Design review of a minibinder against an MSMEG_0570 family protein

The target was an MSMEG_0570 family protein from Actinomycetes, and the sequence used may represent one domain of it.

Target sequence: MPETTFTVRWPDETVQHCYSPSLVVHDHLAVGAEYPVAEFLARAGTALTTASERVRAKYGMACTSAMAQLDDLTARAARYDPAAPVRVLGLEPPLPPSTPPGPALTQRPPGATP

Starting binder: SLIFRIAEAIAEYATRNMSDEELERFMDDLRRTSSRLFELGLIDEDDFFFDLIFFFKEFIFRIRRRR

Backbone model:
Amino acid sequence: MPETTFTVRWPDETVQHCYSPSLVVHDHLAVGAEYPVAEFLARAGTALTTASERVRAKYGMACTSAMAQLDDLTARAARYDPAAPVRVLGLEPPLPPSTPPGPALTQRPPGATP
Amino acid sequence: SLIFRIAEAIAEYATRNMSDEELERFMDDLRRTSSRLFELGLIDEDDFFFDLIFFFKEFIFRIRRRR
């Protein structure tokens, strides 16, 4: 399963490149979207936990890198107001061009206004 | 399994024979190459290449934590 790098800009303009062991993060974050810190942490935590479970199911081993990434994000998120914005700058790799859209929940990008 | 042993051996060899900067660049090159092959549809998400890269990077991470 391919890993995914998600790149975010924290409220203090710090840019962080984050690791996910699977593509599942594409189901939880959208490029160009801004989320409150609290919502970003919830979405990223769900994505990393789901990705870690897929790694465990496929390979039979814990994904220490995913858990370390989640611990890091949790610690960093505590530095900011939970309502302050986190901007998703990128998700790499993008999904393949022949891949149909995911579940209906992920078809509406969060970047639709305000 | 065999993929675990291969990846572990490569990771131990790489950590002994490459600087940390060289190793980071190598891992980034693997990520970019695999991402490109996946984007082009030349490999799918279950390709063995991704398994090897995952284990290689996970073993590097574990070796560094033991130091």

The site took in the target's N-terminal residues M1 to T5, the nearby Y19, P21 and L23, a helix and loop region from V55 to A68, and a proline-rich stretch from E92 to P96. The binder, 67 residues in three helices, met it mainly through its second and third helices. All structures and binding outcomes here were model predictions, and experiments might show something different. Each variant was made from the incumbent, the best design so far, and its replacements were carried forward only if it improved on that design.

With E to I at position 45 and E to L at position 58, predicted binding was worse. Binder E45, in a loop, had made a backbone hydrogen bond with target M1 and rested against P2, while binder E58, in the third helix, had hydrogen bonded to target T64 and S65. The variant could not be placed reliably on the target. Leucine's side chain cannot form hydrogen bonds, a plausible cost, but the two effects were not separated.

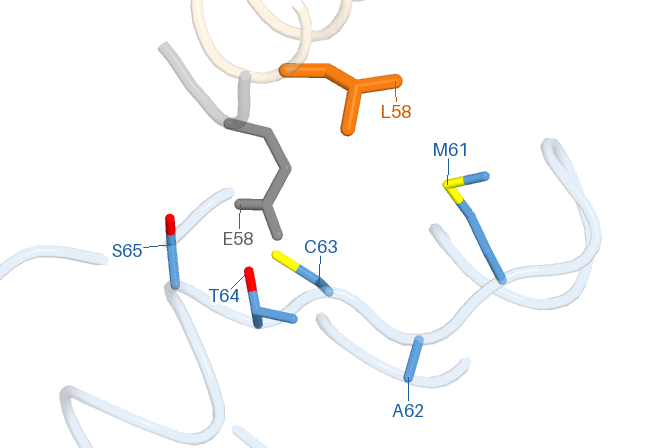
E to L at position 58 is shown beside target M61 to S65, with the old side chain gray, the new one orange and target residues blue. The close-ups each come from a single predicted structure, whose polar contacts are dashed; some don't hold up in repeat predictions, and the text doesn't count them.

The variant with F to Y at position 55 was predicted to bind about as well as the incumbent, and was not kept. Binder F55, in the third helix, had lain against target Y59 and M61. Tyrosine retains the aromatic ring and might preserve that packing, although the variant's position on the target was uncertain.

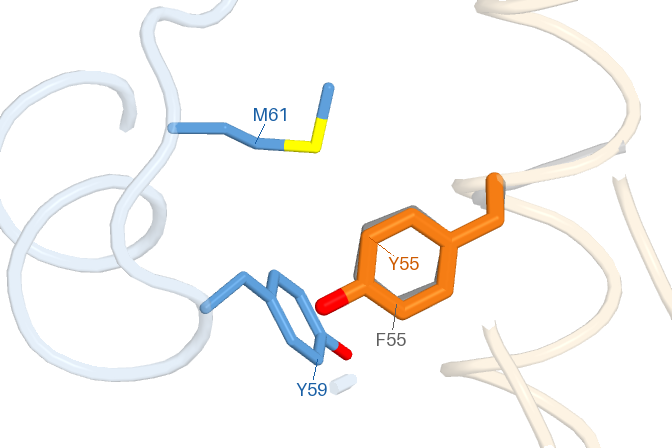
F to Y at position 55 is laid onto the earlier design's pose beside target Y59 and M61.

For E to D at position 58, the affinity prediction went down. No dependable binding geometry emerged. Aspartate keeps the charge but is one carbon shorter, which suggested that the binder needed glutamate's reach to hydrogen bond with target T64 and S65.

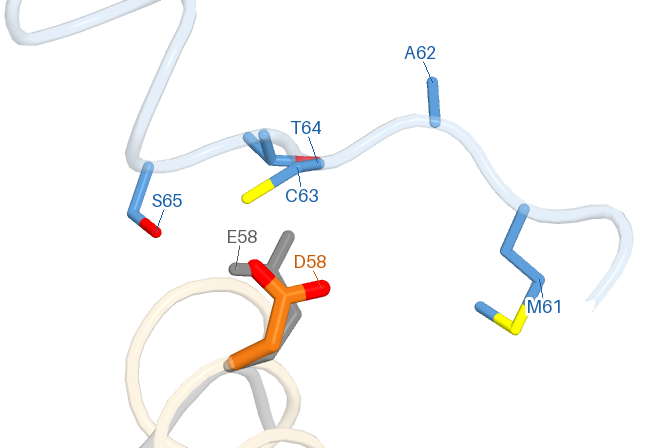
E to D at position 58 is shown beside target M61 to S65.

The variant with F to P at position 38 and E to N at position 39 showed reduced binding in the prediction. From the second helix, binder F38 had nestled among target P2, L23, P93 and P96, and binder E39 had touched P93 and P94. The new contacts could not be established. Proline removes a large nonpolar ring and tends to disrupt helices, but the asparagine may also have contributed.

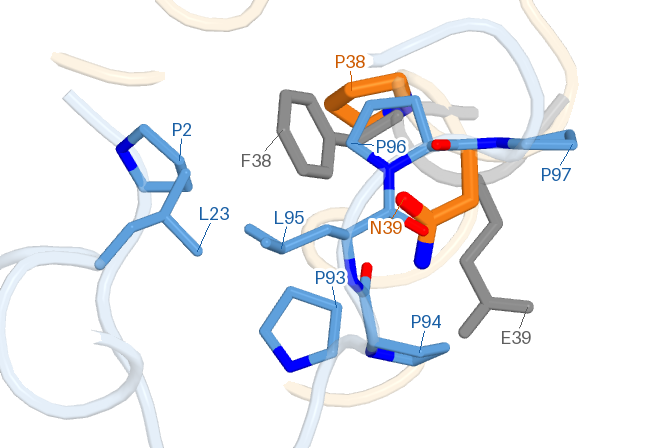
F to P at position 38 and E to N at position 39 are laid onto the earlier design's pose near target P2, L23 and P93 to P97.

When F to I at position 50 was combined with F to S at position 61, modelled binding worsened. Along the third helix, binder F50 had covered target M1 and P2, and binder F61 had lain over T64, S65 and A68. Both replacements reduced the surface available for packing, a possible cause, though the complex was too uncertain to confirm it.

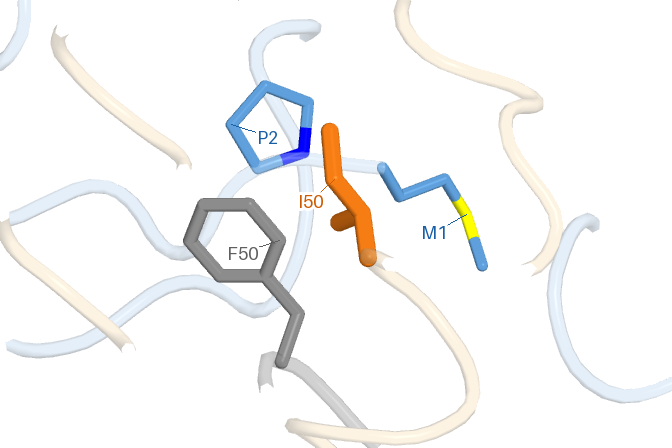
F to I at position 50 is shown beside target M1 and P2.

Under K to H at position 57, predicted binding was better, and the variant became the incumbent. Binder K57, in the third helix, had formed a salt bridge with target E3. The histidine instead leaned against target Y19, while binder R31 took over the bridge to E3. The gain may have come from adding a ring contact while the target's acid still had a partner.

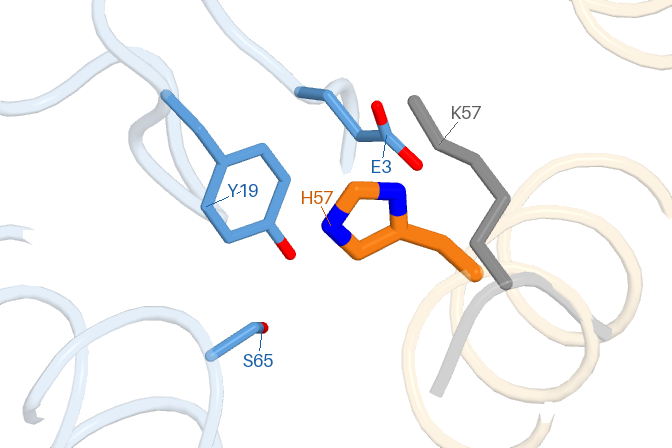
K to H at position 57 is shown with target E3, Y19 and S65.

The variant with F to I at position 61 and R to A at position 62 was predicted to bind far worse. It gave up the binder's ring over target T64, S65 and A68, along with the arginine that had hydrogen bonded to the backbone of target A62. Either loss could have mattered, and there was no trustworthy structure to distinguish them.

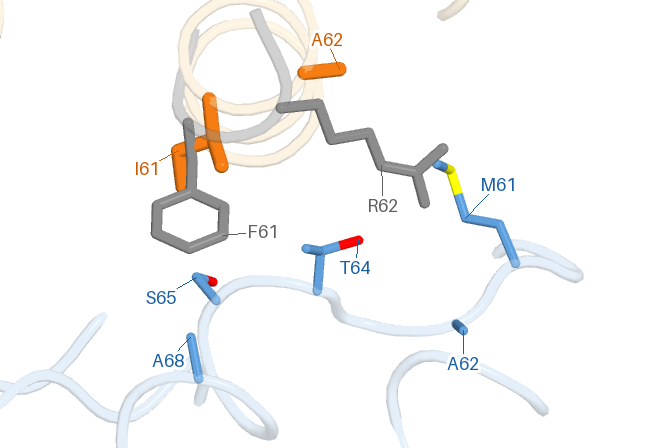
F to I at position 61 and R to A at position 62 are shown with target M61, A62, T64, S65 and A68.

For R to H at position 31 with I to N at position 53, computed affinity rose, and both replacements were carried forward. Binder R31, in the second helix, had bridged to target E3. The histidine fitted against target E3, T4 and E92 and hydrogen bonded to T5 and the backbone of E92, while binder S35 also gained contact with E92. A compact polar ring seemed well suited to these strands. In the third helix, binder I53 had rested on target E3, which the asparagine only grazed. This variant alone could not apportion the credit.

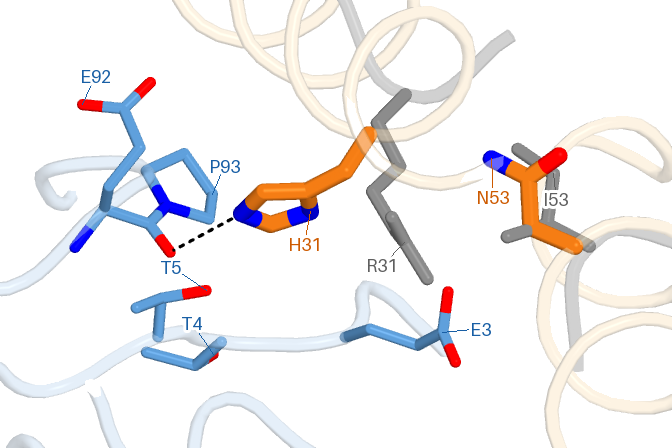
R to H at position 31 and I to N at position 53 are shown with target E3, T4, T5, E92 and P93.

The variant with E to L at position 58 alone showed greatly reduced predicted binding. In the incumbent, binder E58 sat against target C63 and T64 and hydrogen bonded to both the backbones and side chains of T64 and S65. Leucine gave no reliable placement, supporting the inference that this spot called for a hydrogen bond acceptor of the right length.

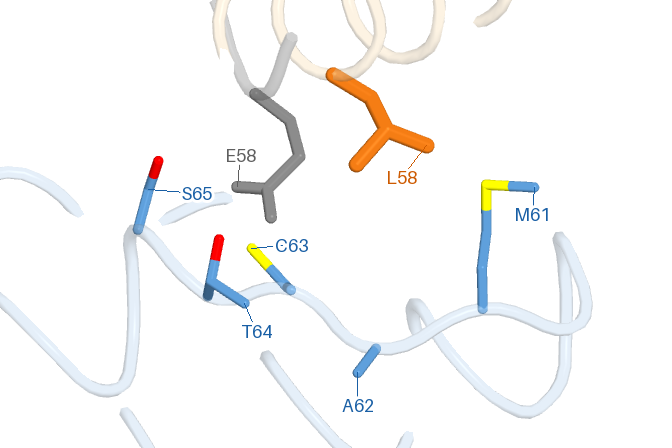
E to L at position 58 is shown beside target M61 to S65.

When N to I at position 53 restored the original residue, modelled binding worsened. Both side chains only brushed target E3, so the contacts did not explain the difference. The comparison did show that the binder's asparagine contributed in its own right when H31 was present.

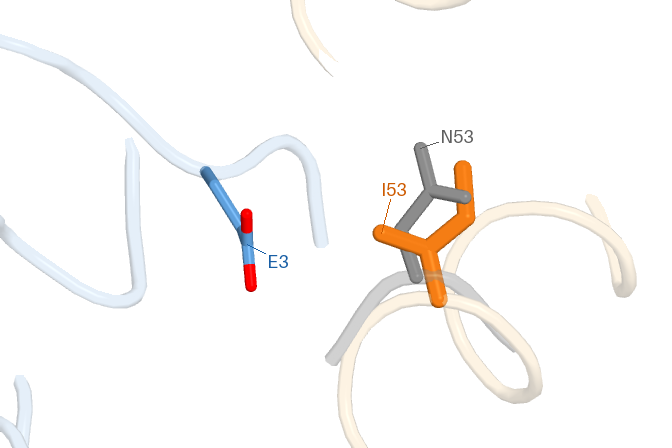
N to I at position 53 is shown beside target E3.

With S to A at position 34 and F to H at position 50, predicted binding was far worse. Binder S34, in the second helix, had no persistent target contact, whereas binder F50 had covered target M1 and P2. The variant's placement was unresolved. A more polar ring may have suited that nonpolar patch poorly, though an effect of the alanine could not be excluded.

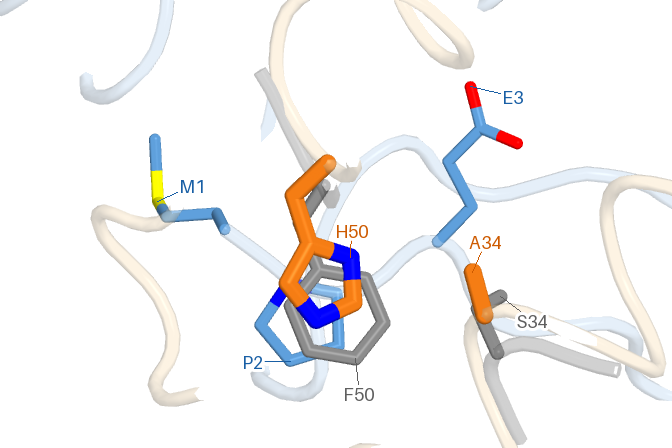
F to H at position 50 and S to A at position 34 are shown with target M1, P2 and E3.

The variant with H to R at position 31 and R to Y at position 65 was expected to bind far worse. The binder's restored arginine only skimmed target E3 and T5, the histidine's hydrogen bonds were gone, and binder S35 lost touch with target E92. Binder position 65 made no lasting contact with either residue in place. Losing H31 was therefore the likelier cause, although it was not tested alone.

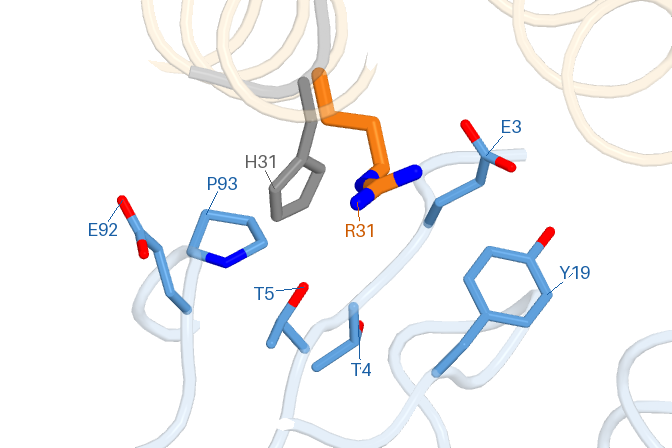
H to R at position 31 is shown with target E3, T4, T5, Y19, E92 and P93.

For F to S at position 38, the affinity prediction fell sharply. No credible complex was obtained, but a small polar serine would probably leave unfilled the space among target P2, L23, P93 and P96. This time the loss could be assigned to binder position 38 alone.

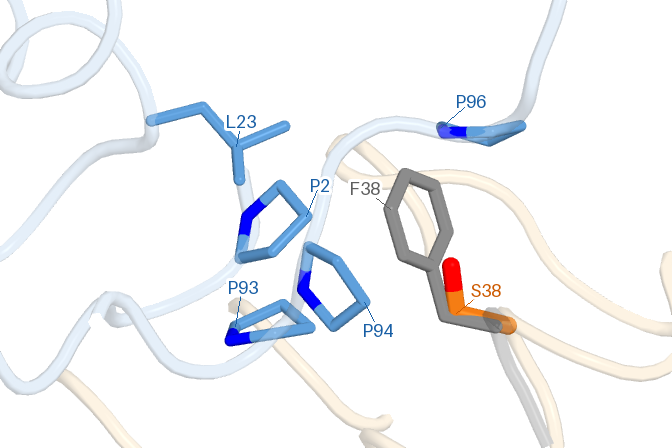
F to S at position 38 is laid onto the earlier design's pose among target P2, L23, P93, P94 and P96.

The variant with D to F at position 51 and R to I at position 62 showed much weaker modelled binding. Binder D51, in the third helix, had formed a salt bridge with target K58 and both touched and hydrogen bonded to Y59. Binder R62 had bonded to the backbone of target A62. Neither nonpolar replacement could supply those polar links, a likely cost, but the pose was uncertain and their shares unknown.

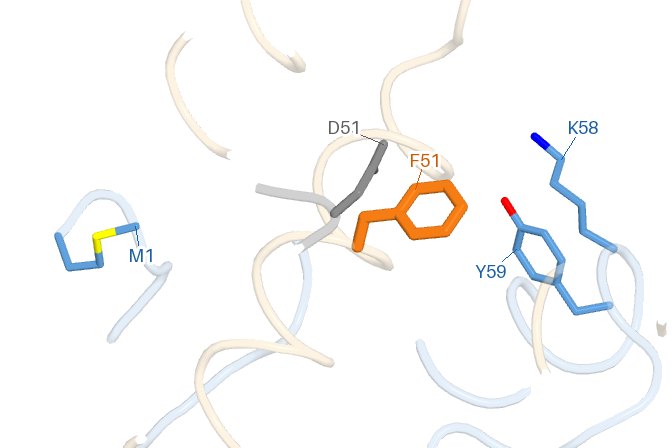
D to F at position 51 is shown with target M1, K58 and Y59.

When F to I at position 50 was made alone, predicted binding worsened greatly. The isoleucine still reached target P2 but no longer M1. Binder E45 shifted its packing from target P2 to M1 and gained a backbone hydrogen bond with K58. Nonpolar character was apparently insufficient without phenylalanine's broad ring to span the patch.

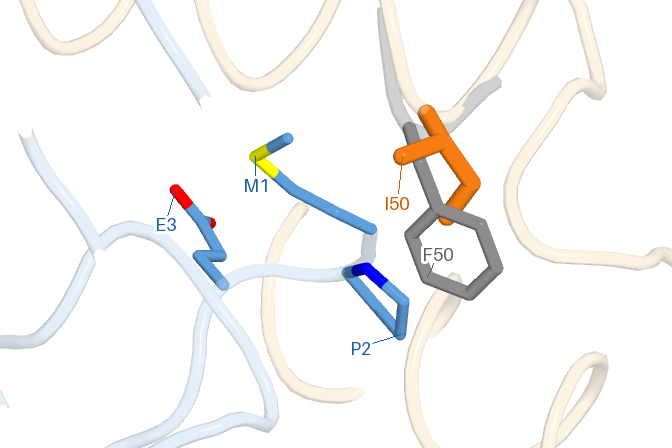
F to I at position 50 is shown with target M1, P2 and E3.

With E to D at position 24 and F to L at position 55, predicted binding was better, and both replacements entered the incumbent. Binder position 24, in the second helix, had no sustained target contact before or after. Where binder F55 had lain against target Y59 and M61, leucine only grazed M61, but binder F4 regained a contact with Y59 seen in the starting design, and binder F54 reached target E3. The smaller side chain may have let its neighbours settle closer, although neither replacement was isolated.

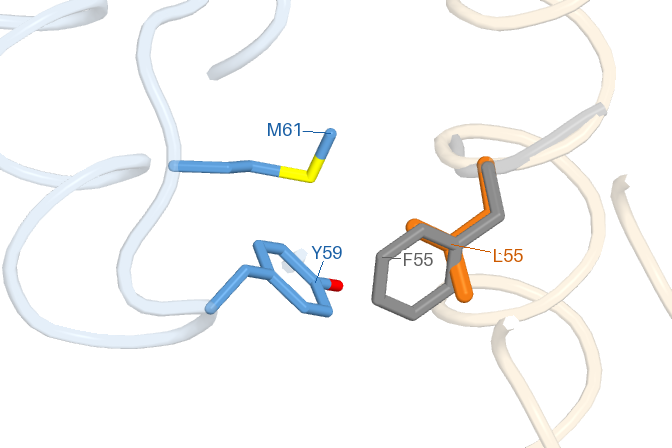
F to L at position 55 is shown beside target Y59 and M61.

That variant was the best overall, with a confidently modelled interface and far better predicted binding than the start. It differed from the starting binder by carrying D24, H31, N53, L55 and H57.

Final binder: SLIFRIAEAIAEYATRNMSDEELDRFMDDLHRTSSRLFELGLIDEDDFFFDLNFLFHEFIFRIRRRR

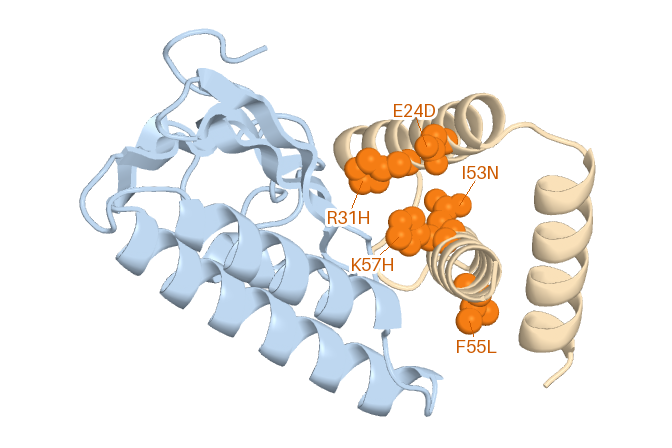
The whole final complex is shown with the target pale blue, the binder pale orange and the side chains that differ from the start as orange spheres.

Taken together, the predictions favored large nonpolar rings on the target's proline-rich and N-terminal surfaces, with well-placed polar groups nearby. The clearest evidence was for binder F38 among target P2, L23, P93 and P96, binder F50 across M1 and P2, and the long acidic side chain of binder E58 at T64 and S65. They also favored binder H57 against target Y19, the polar N53 for reasons the contacts left open, and probably binder H31 against target T4, T5 and E92.

Binder D51 at target K58 and Y59, binder F61 over T64, S65 and A68, and binder R62 at the A62 backbone looked worth keeping, though they were only replaced in pairs. Binder F4 and F54 supplied aromatic packing around target Y59 but were never varied, and position 55 did not need a ring, at least alongside D24. The predictions argued against shortening binder E58 or making it nonpolar, putting smaller or more polar residues in place of F38 or F50, and returning position 53 to isoleucine.